The target was the protein component of ribonuclease P from Alcanivorax borkumensis, part of the enzyme that trims precursor tRNAs. Its binding site spanned a helix, the neighbouring strands and several loops, and the binder was a 121-residue nanobody.

Target sequence: MPISQAFTRQHRLLTGPQYQTVFDQPEWKVGLGGYLLLVTRNSQPHPRLGLVIGRKRVKRAVDRARIKRRVREQFRCRQQELAGLDIILLVRGRIENPNPNQVTLDITRLFDKLLAKCRQA

Starting nanobody: EVQLLESGGGEVQPGGSLRLSCAASGFISDILYMSWYRQAPGKQREWVSTIYHDDQIFYAESVKGRFTISRDNAKNTLYLQMSSLRAEDTAVYYCAAIAESPVSYPFRKYWGQGTLVTVKP

The two are predicted to dock like this:
């Protein structure tokens, strides 16, 4: 199988049931600051990503877009290690005036924590 | 803790409309998403619609195009606008919320008491 780092429609959670399965039956929950990853196993040959970033948690649209971009970048770069996982990134706390470099660091660390938990299983 | 109270149920003719409300109180800042479910006599409770705190919305196929979920954040109230009602929509409708718990606990699911919708044959 060729190694792919593409982020396509097949790599997205797209339906209510797909999202609800991850929320209702998470195998792992990994938090850092105001960010939370919820993860469950899937039966697909590739991982899938969903995002829940509300304007009450991150007020400015540009900041929400930046967070989405960083999460997608980390997901895309780690696809082999995330194989078989459905993942939701949600913002659970209020994030005021997010520093772009800190967002990158926090999202990177968050995915590092997730992969560490997966290896323990 | 989160408390949920549904209202707006009643009797309606086929093709009619009703609007259900679900007032949320307590630790509502912890709510990640809210859903409507329904349970017809002798059947299992079934999912109807969900709205996440970032306003992503999903519907069951059986109600898509006829029901509209919405939220008034100022009133902390969830709505379900039902139109083109059919006999098979007769059920007790329940509001549900999924909320964060302390880090050491899983997510908690809260239910309202339900409101009866009867669509006369």
């Amino acid at each position: 199988m060729p190694i792919s780092q593409a982020f396509t429609r097949q790599h997205r959670l797209l339906t209510g049931p797909q999202y609800q399965t991850v929320f209702d039956q998470p195998e792992w929950k990994v938090g850092l600051g105001g960010y939370l990853l919820l993860v469950t196993r899937n039966s697909q040959p590739h991982p899938r990503l969903g995002l829940v970033i509300g304007r009450k948690r991150v007020k400015r649209a540009v900041d929400r877009a930046r967070i989405k971009r960083r999460v997608r970048e980390q997901f895309r770069c780690r696809q082999q290690e995330l194989a078989g996982l459905d993942i939701i990134l949600l913002v659970r706390g209020r994030i005021e005036n997010p520093n772009p470099n800190q967002v990158t660091l926090d999202i990177t660390r968050l995915f590092d924590k997730l992969l560490a938990k997966c290896r323990q299983a | 803790e989160v408390q949920l109270l549904e209202s707006g149920g009643g009797e309606v003719q086929p093709g009619g409309s009703l609007r259900l409300s679900c007032a949320a109180s307590g630790f509502i800042s912890d709510i990640l998403y809210m859903s409507w479910y329904r349970q017809a006599p002798g059947k299992q409770r079934e999912w109807v619609s969900t709205i996440y705190h970032d306003d992503q919305i999903f519907y069951a196929e059986s109600v898509k195009g006829r029901f509209t979920i919405s939220r008034d954040n100022a009133k902390n109230t969830l709505y379900l606008q039902m139109s083109s009602l059919r006999a098979e929509d007769t059920a007790v409708y329940y509001c549900a919320a999924i909320a964060e718990s302390p880090v050491s606990y899983p997510f908690r699911k809260y239910w309202g008491q339900g409101t009866l919708v009867t669509v006369k044959p």

On the target, the helix presented Tyr19, Phe23 and acidic Asp24, the strands added hydrophobic Val52 and Leu90, and Lys29, Arg57 and Arg92 supplied positive charge. All structures and effects on binding were computed from predictions of the interface, not measured.

Each mutant was built on and compared with the template, the best nanobody so far. Numbering is sequential along each chain and follows no antibody scheme.

## Mutant 1

For the Asp54→Trp + Phe58→Ala variant, the predicted strength of binding shrank. In the template's CDR2, Asp54 hydrogen-bonded to the backbone of target Ile53, and Phe58 lay against target Leu14, Thr15, Gly16 and Tyr19. The mutant could not be placed reliably, and either mutation may have been responsible.

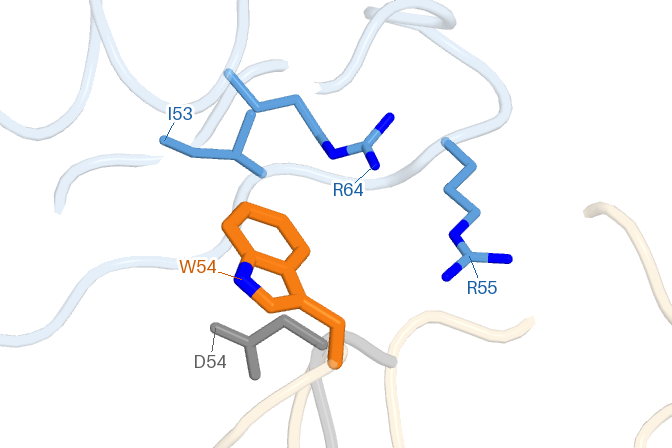
Asp54→Trp near target Ile53, Arg55 and Arg64, with the old binder overlaid on the new pose, the old side chain gray, the new one orange and target residues blue. The close-ups each come from a single predicted structure, whose polar contacts are dashed; the text goes by what most predictions agree on, which may be fewer bonds.

## Mutant 2

When it came to His53→Thr + Phe58→Thr, modelled binding got worse. Binder His53 had rested on target Val52, and Phe58 on the start of the target helix. No dependable complex emerged, perhaps because threonine was too small to cover one or both surfaces.

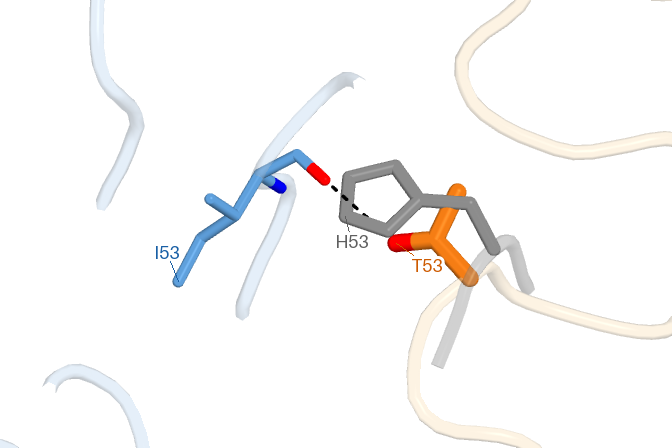
His53→Thr beside target Ile53, with the binders overlaid.

## Mutant 3

For Tyr52→Asn + Gln56→Met, predicted binding was steady, and the template was retained. Binder Asn52 gave up the tyrosine's packing on target Tyr19 and Phe23 and only grazed Val52. Binder Met56 traded hydrogen bonds to target Tyr19 and the Leu51 backbone for packing on Val52, Ile53 and Gly54. The nanobody shifted and formed hydrogen bonds elsewhere, which may have offset the losses.

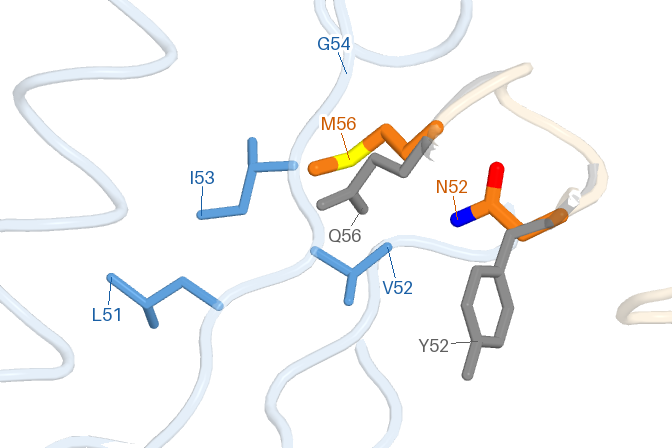
Tyr52→Asn + Gln56→Met near target Leu51 to Gly54, with the binders overlaid.

## Mutant 4

Introducing Phe58→Trp + Glu100→Gln gave looser computed binding. The first mutation enlarged the ring facing the target helix, and the second removed the charge behind a salt bridge to target Arg92. Without a reliable structure, crowding could not be distinguished from lost attraction.

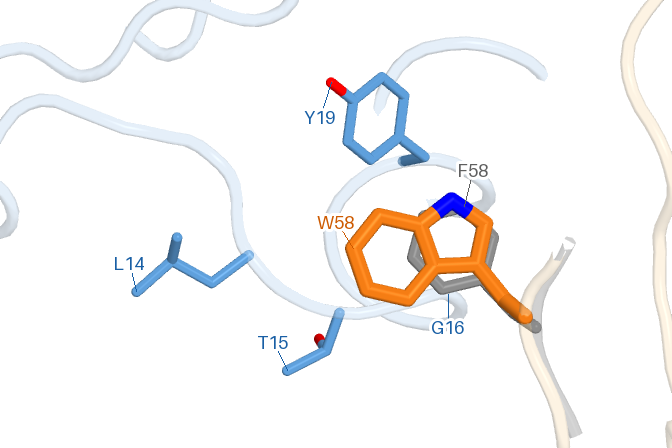
Phe58→Trp beside target Leu14, Thr15, Gly16 and Tyr19.

## Mutant 5

Predicted binding by the Thr50→His + Pro106→Tyr variant trailed that of the template. Binder Thr50 and Pro106 had only brushed target Gln20 and Lys29, respectively. The larger replacements may have lacked room, but the mutant's placement was too uncertain to tell.

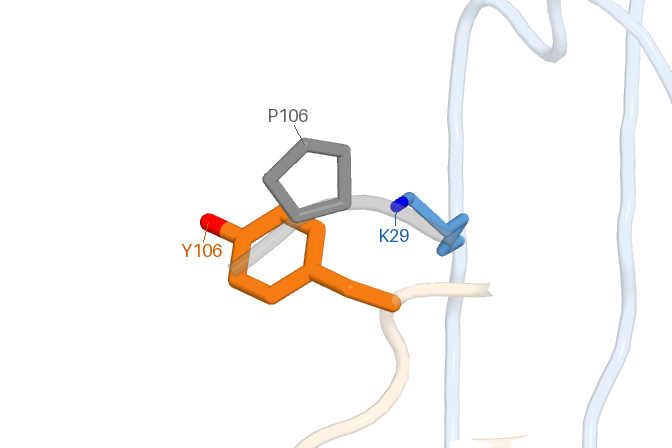
Pro106→Tyr beside target Lys29.

## Mutant 6

Once Leu32→Ile was introduced, the nanobody became a tighter binder in the prediction, and this mutant became the template. Both isomers packed on target Phe23 and Leu90. Elsewhere, binder Pro106 gained contact with target Lys29 and binder Phe107 with target Leu90, while binder Asn73 left target Lys56. Moving the side-chain branch may have subtly reseated the loops on this hydrophobic patch.

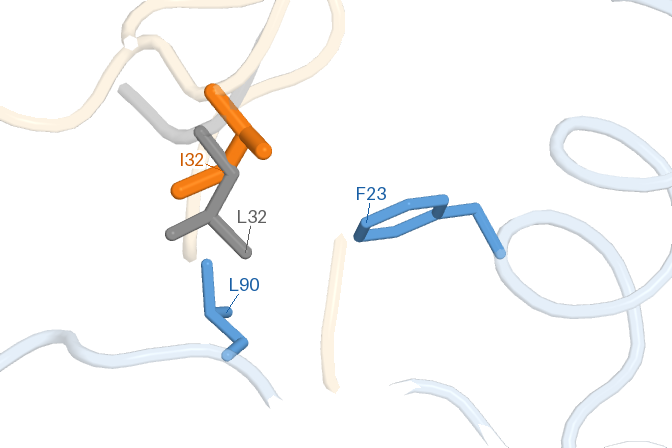
Leu32→Ile against target Phe23 and Leu90.

## Mutant 7

For the Tyr52→Met + Gln56→Phe variant, modelled binding strength fell. Binder Met52 kept target Tyr19 but lost Phe23 and Val52. Binder Phe56, unable to make glutamine's hydrogen bonds, lay against target Lys68 instead. The pose moved and binder Ile32 left target Phe23 and Leu90, a loss that new bonds to target Lys56 apparently did not repay.

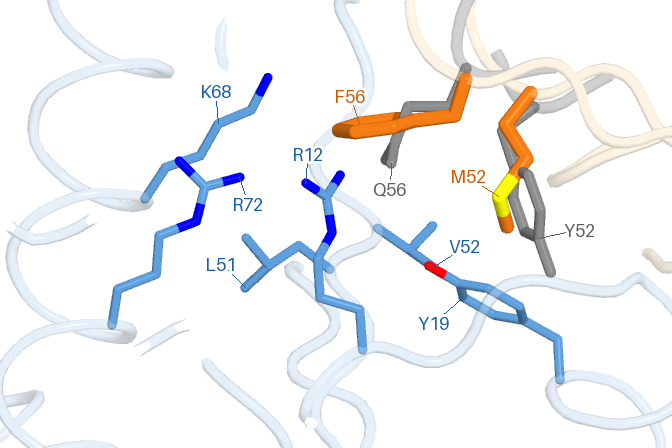
Tyr52→Met + Gln56→Phe near target Tyr19, Leu51, Val52 and Lys68, with the binders overlaid.

## Mutant 8

With Pro102→Arg, predicted binding stayed where it was, and the mutation was not kept. Neither side chain made lasting contact with the target. Gains elsewhere, including hydrogen bonds from binder Tyr33 and Tyr105 to target Asp24, brought no net benefit.

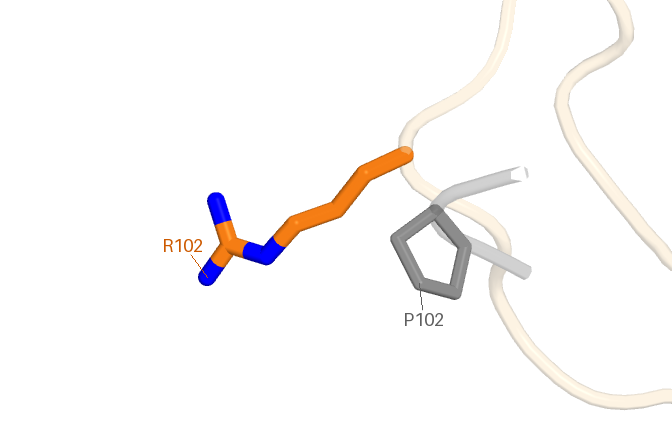
Pro102→Arg, with no target residue near enough to draw.

## Mutant 9

For Pro106→Asp + Phe107→Leu, computed binding was higher, and both mutations were carried forward. Binder Asp106 replaced simple packing on target Lys29 with a salt bridge. Binder Leu107 stayed on target Phe23 but no longer reached Leu38 or Leu90. The charge pair was a plausible source of the gain, although neither mutation was tested alone.

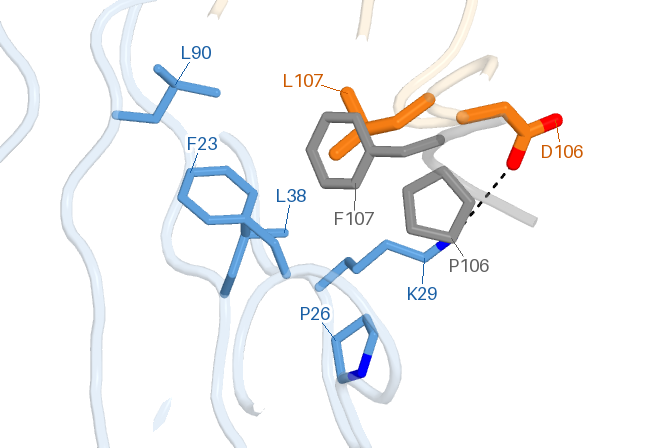
Pro106→Asp + Phe107→Leu near target Phe23, Lys29, Leu38 and Leu90.

## Mutant 10

Introducing Pro102→Arg into this newer template gave slightly tighter predicted binding, and the mutation was kept. The position still had no stable partner on the target, so contacts did not explain the small gain.

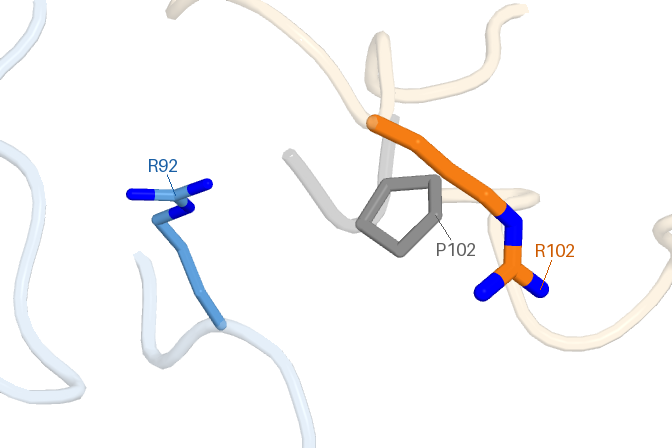
Pro102→Arg near target Arg92.

## Mutant 11

Modelled binding by the Tyr33→Leu + His53→Ile variant surpassed that of the template, which it replaced. Binder Leu33 preserved the packing on target Phe23. Binder Ile53 covered target Val52, Gly54 and Arg57, whereas histidine had rested only on the arginine. Binder Lys109 also gained a salt bridge to target Asp24. Aliphatic side chains may have fitted these surfaces more closely, but the credit belonged to the pair.

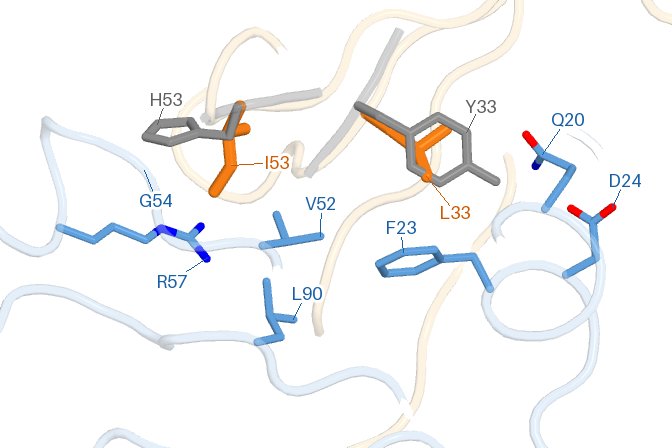
Tyr33→Leu + His53→Ile near target Phe23, Asp24, Val52, Gly54 and Arg57.

## Mutant 12

Once Asp30→Ser + Leu33→Phe was introduced, the nanobody was predicted to be a far weaker binder. Binder Ser30 hydrogen-bonded to target Arg57, which aspartate had only skimmed, and binder Phe33 reached target Gln20 as well as Phe23. However, binder Glu100 lost a salt bridge to target Arg57, and binder Ser101 and Ser104 lost backbone hydrogen bonds to target Arg92. These losses in CDR3 seemed to outweigh the local gains.

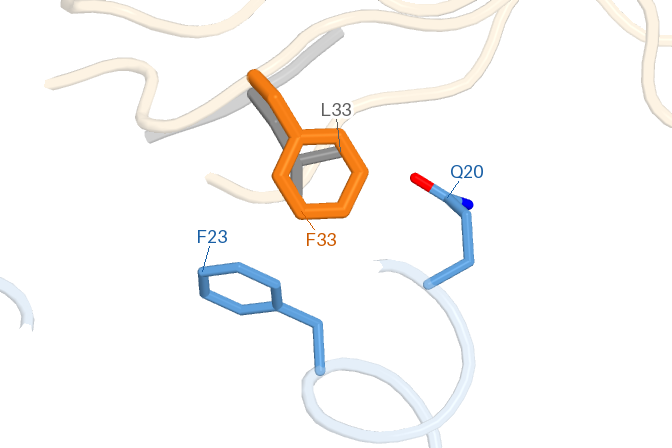
Leu33→Phe beside target Gln20 and Phe23.

## Mutant 13

For the Ile31→Asp + Asp54→Val variant, computed binding strength dropped sharply, and no reliable complex formed. Binder Ile31 had made only marginal contact with target Arg57, whereas binder Asp54 had hydrogen-bonded to the backbone of target Ile53. Valine's side chain cannot make that bond, though the added charge at position 31 may also have mattered.

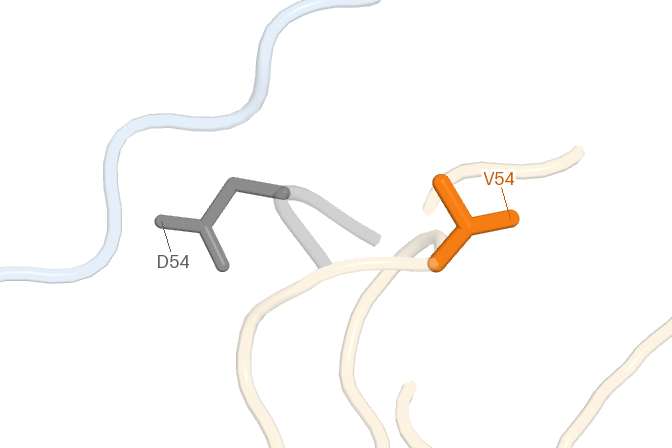
Asp54→Val with the binders overlaid and no target residue near enough to draw.

## Mutant 14

When it came to Ile53→Ala, predicted binding got worse. Isoleucine's packing on target Val52, Gly54 and Arg57 gave way to glancing contacts, and binder Asp54 lost its hydrogen bond to the target backbone. Bulk at position 53 therefore appeared both to cover the surface and to hold its neighbour in place.

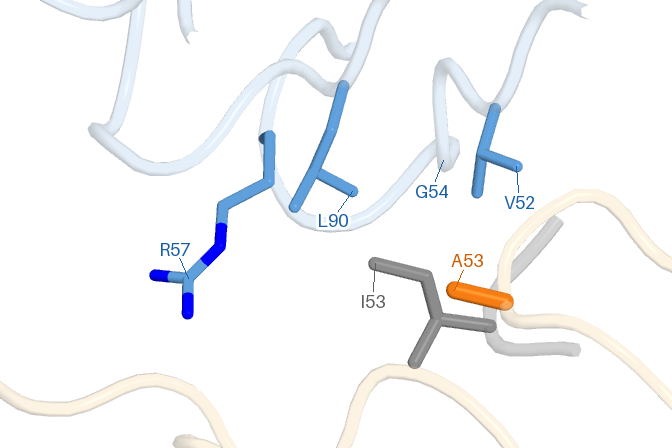
Ile53→Ala near target Val52, Gly54, Arg57 and Leu90.

## Mutant 15

For Tyr105→Glu, modelled binding was probably lower, and the template stood. Tyrosine had lain across target Lys29, Gly31, Leu36 and Arg92. Glutamate packed on target Lys29, Val30 and Leu36 and hydrogen-bonded to the Gly31 backbone, but lost Arg92. Binder Leu107 also left target Phe23, so lost packing may have outweighed the polar gain.

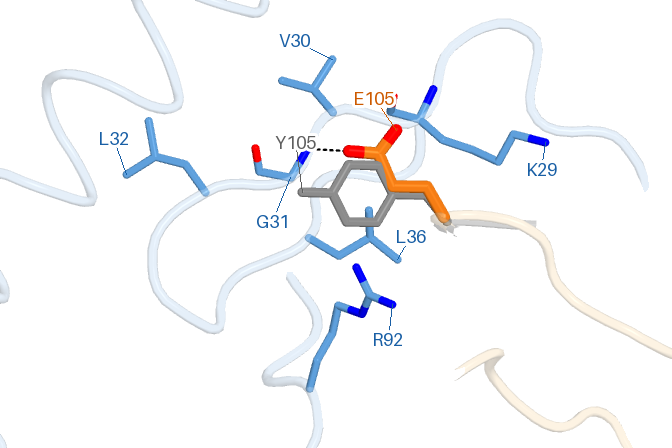
Tyr105→Glu among target Lys29, Val30, Gly31, Leu36 and Arg92.

## Mutant 16

Introducing Thr50→Ser + Phe58→Ser gave far looser predicted binding. Binder position 50 made little contact either way. Binder Ser58 hydrogen-bonded to the backbone of target Gly16 but surrendered the ring's packing on Thr15, Gly16 and Tyr19. Binder Tyr52 also came away from target Phe23 and Val52, suggesting a wider loosening of CDR2.

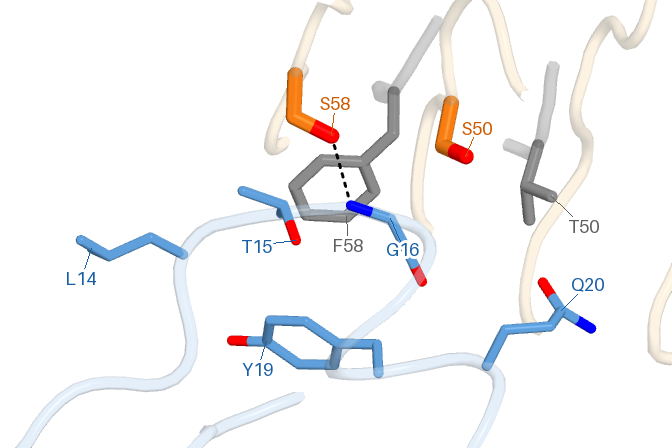
Thr50→Ser + Phe58→Ser near target Thr15, Gly16, Tyr19 and Gln20.

## Mutant 17

Computed binding by the Ile98→Arg + Tyr105→Glu variant slightly surpassed that of the template, and both mutations were adopted. Binder Arg98 kept the packing on target Phe23 and added a salt bridge to Asp24, as suits a long side chain with a charged tip. Binder Glu105 again exchanged contact with target Arg92 for a hydrogen bond to the Gly31 backbone. Because Tyr105→Glu alone was probably unfavorable, the arginine likely supplied the gain.

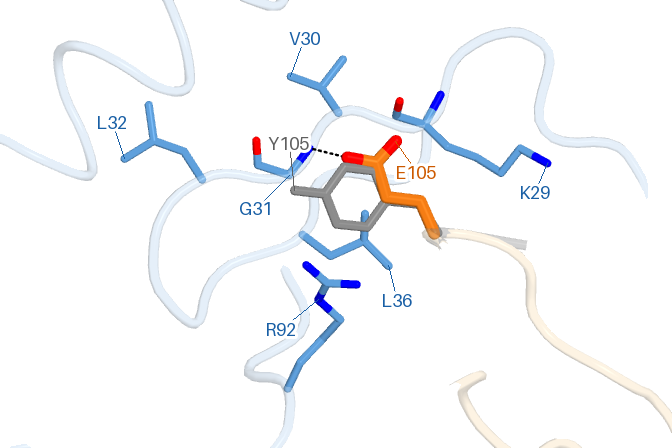
Tyr105→Glu near target Lys29, Gly31, Leu36 and Arg92.

## Mutant 18

Once Asp54→Leu was introduced, the nanobody became a far weaker binder in the prediction and had no dependable placement. Aspartate had packed on target Val52 and hydrogen-bonded to the Ile53 backbone. Leucine is similar in shape but nonpolar, so this single mutation pointed to a need for that hydrogen bond, the negative charge, or both.

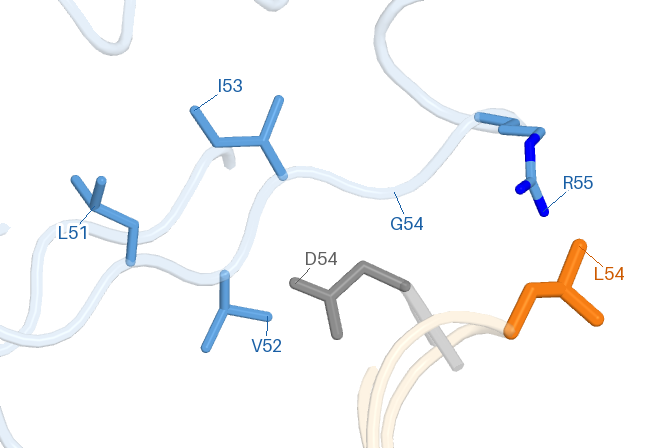
Asp54→Leu beside target Leu51 to Arg55.

## Final design

Mutant 17 was the best overall, with far better predicted binding than the starting nanobody. It carried Leu32→Ile + Tyr33→Leu + His53→Ile + Ile98→Arg + Pro102→Arg + Tyr105→Glu + Pro106→Asp + Phe107→Leu, and its interface was modelled with confidence.

Final sequence: EVQLLESGGGEVQPGGSLRLSCAASGFISDIILMSWYRQAPGKQREWVSTIYIDDQIFYAESVKGRFTISRDNAKNTLYLQMSSLRAEDTAVYYCAARAESRVSEDLRKYWGQGTLVTVKP

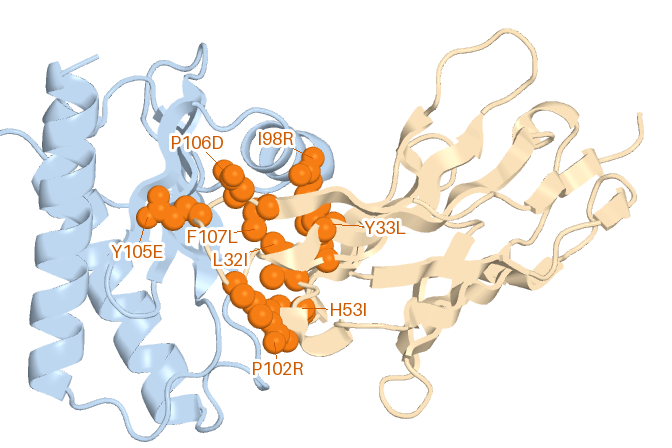
The final complex, with the target pale blue, the binder pale orange and side chains that differ from the start as orange spheres.

The predictions favored a hydrophobic centre, with aliphatic binder residues at 32, 33 and 107 around target Phe23 and isoleucine at 53 over target Val52. Beside it, they favored binder Phe58 against the target helix and binder Asp54 bonded to the target backbone. Binder Tyr52 and Gln56 engaged target Tyr19, although one replacement pair was tolerated. Around this centre, complementary charges were preferred: binder Arg98 and Lys109 for target Asp24, binder Asp106 for target Lys29, and binder Glu100 for target Arg57.

The predictions argued against hydrophobic side chains at binder position 54 and against trimming position 53 to alanine. Every mutant that replaced binder Phe58 also fared worse, though each carried a second mutation. Changes that added local contacts while pulling CDR3 away from target Arg57 and Arg92 were likewise disfavored.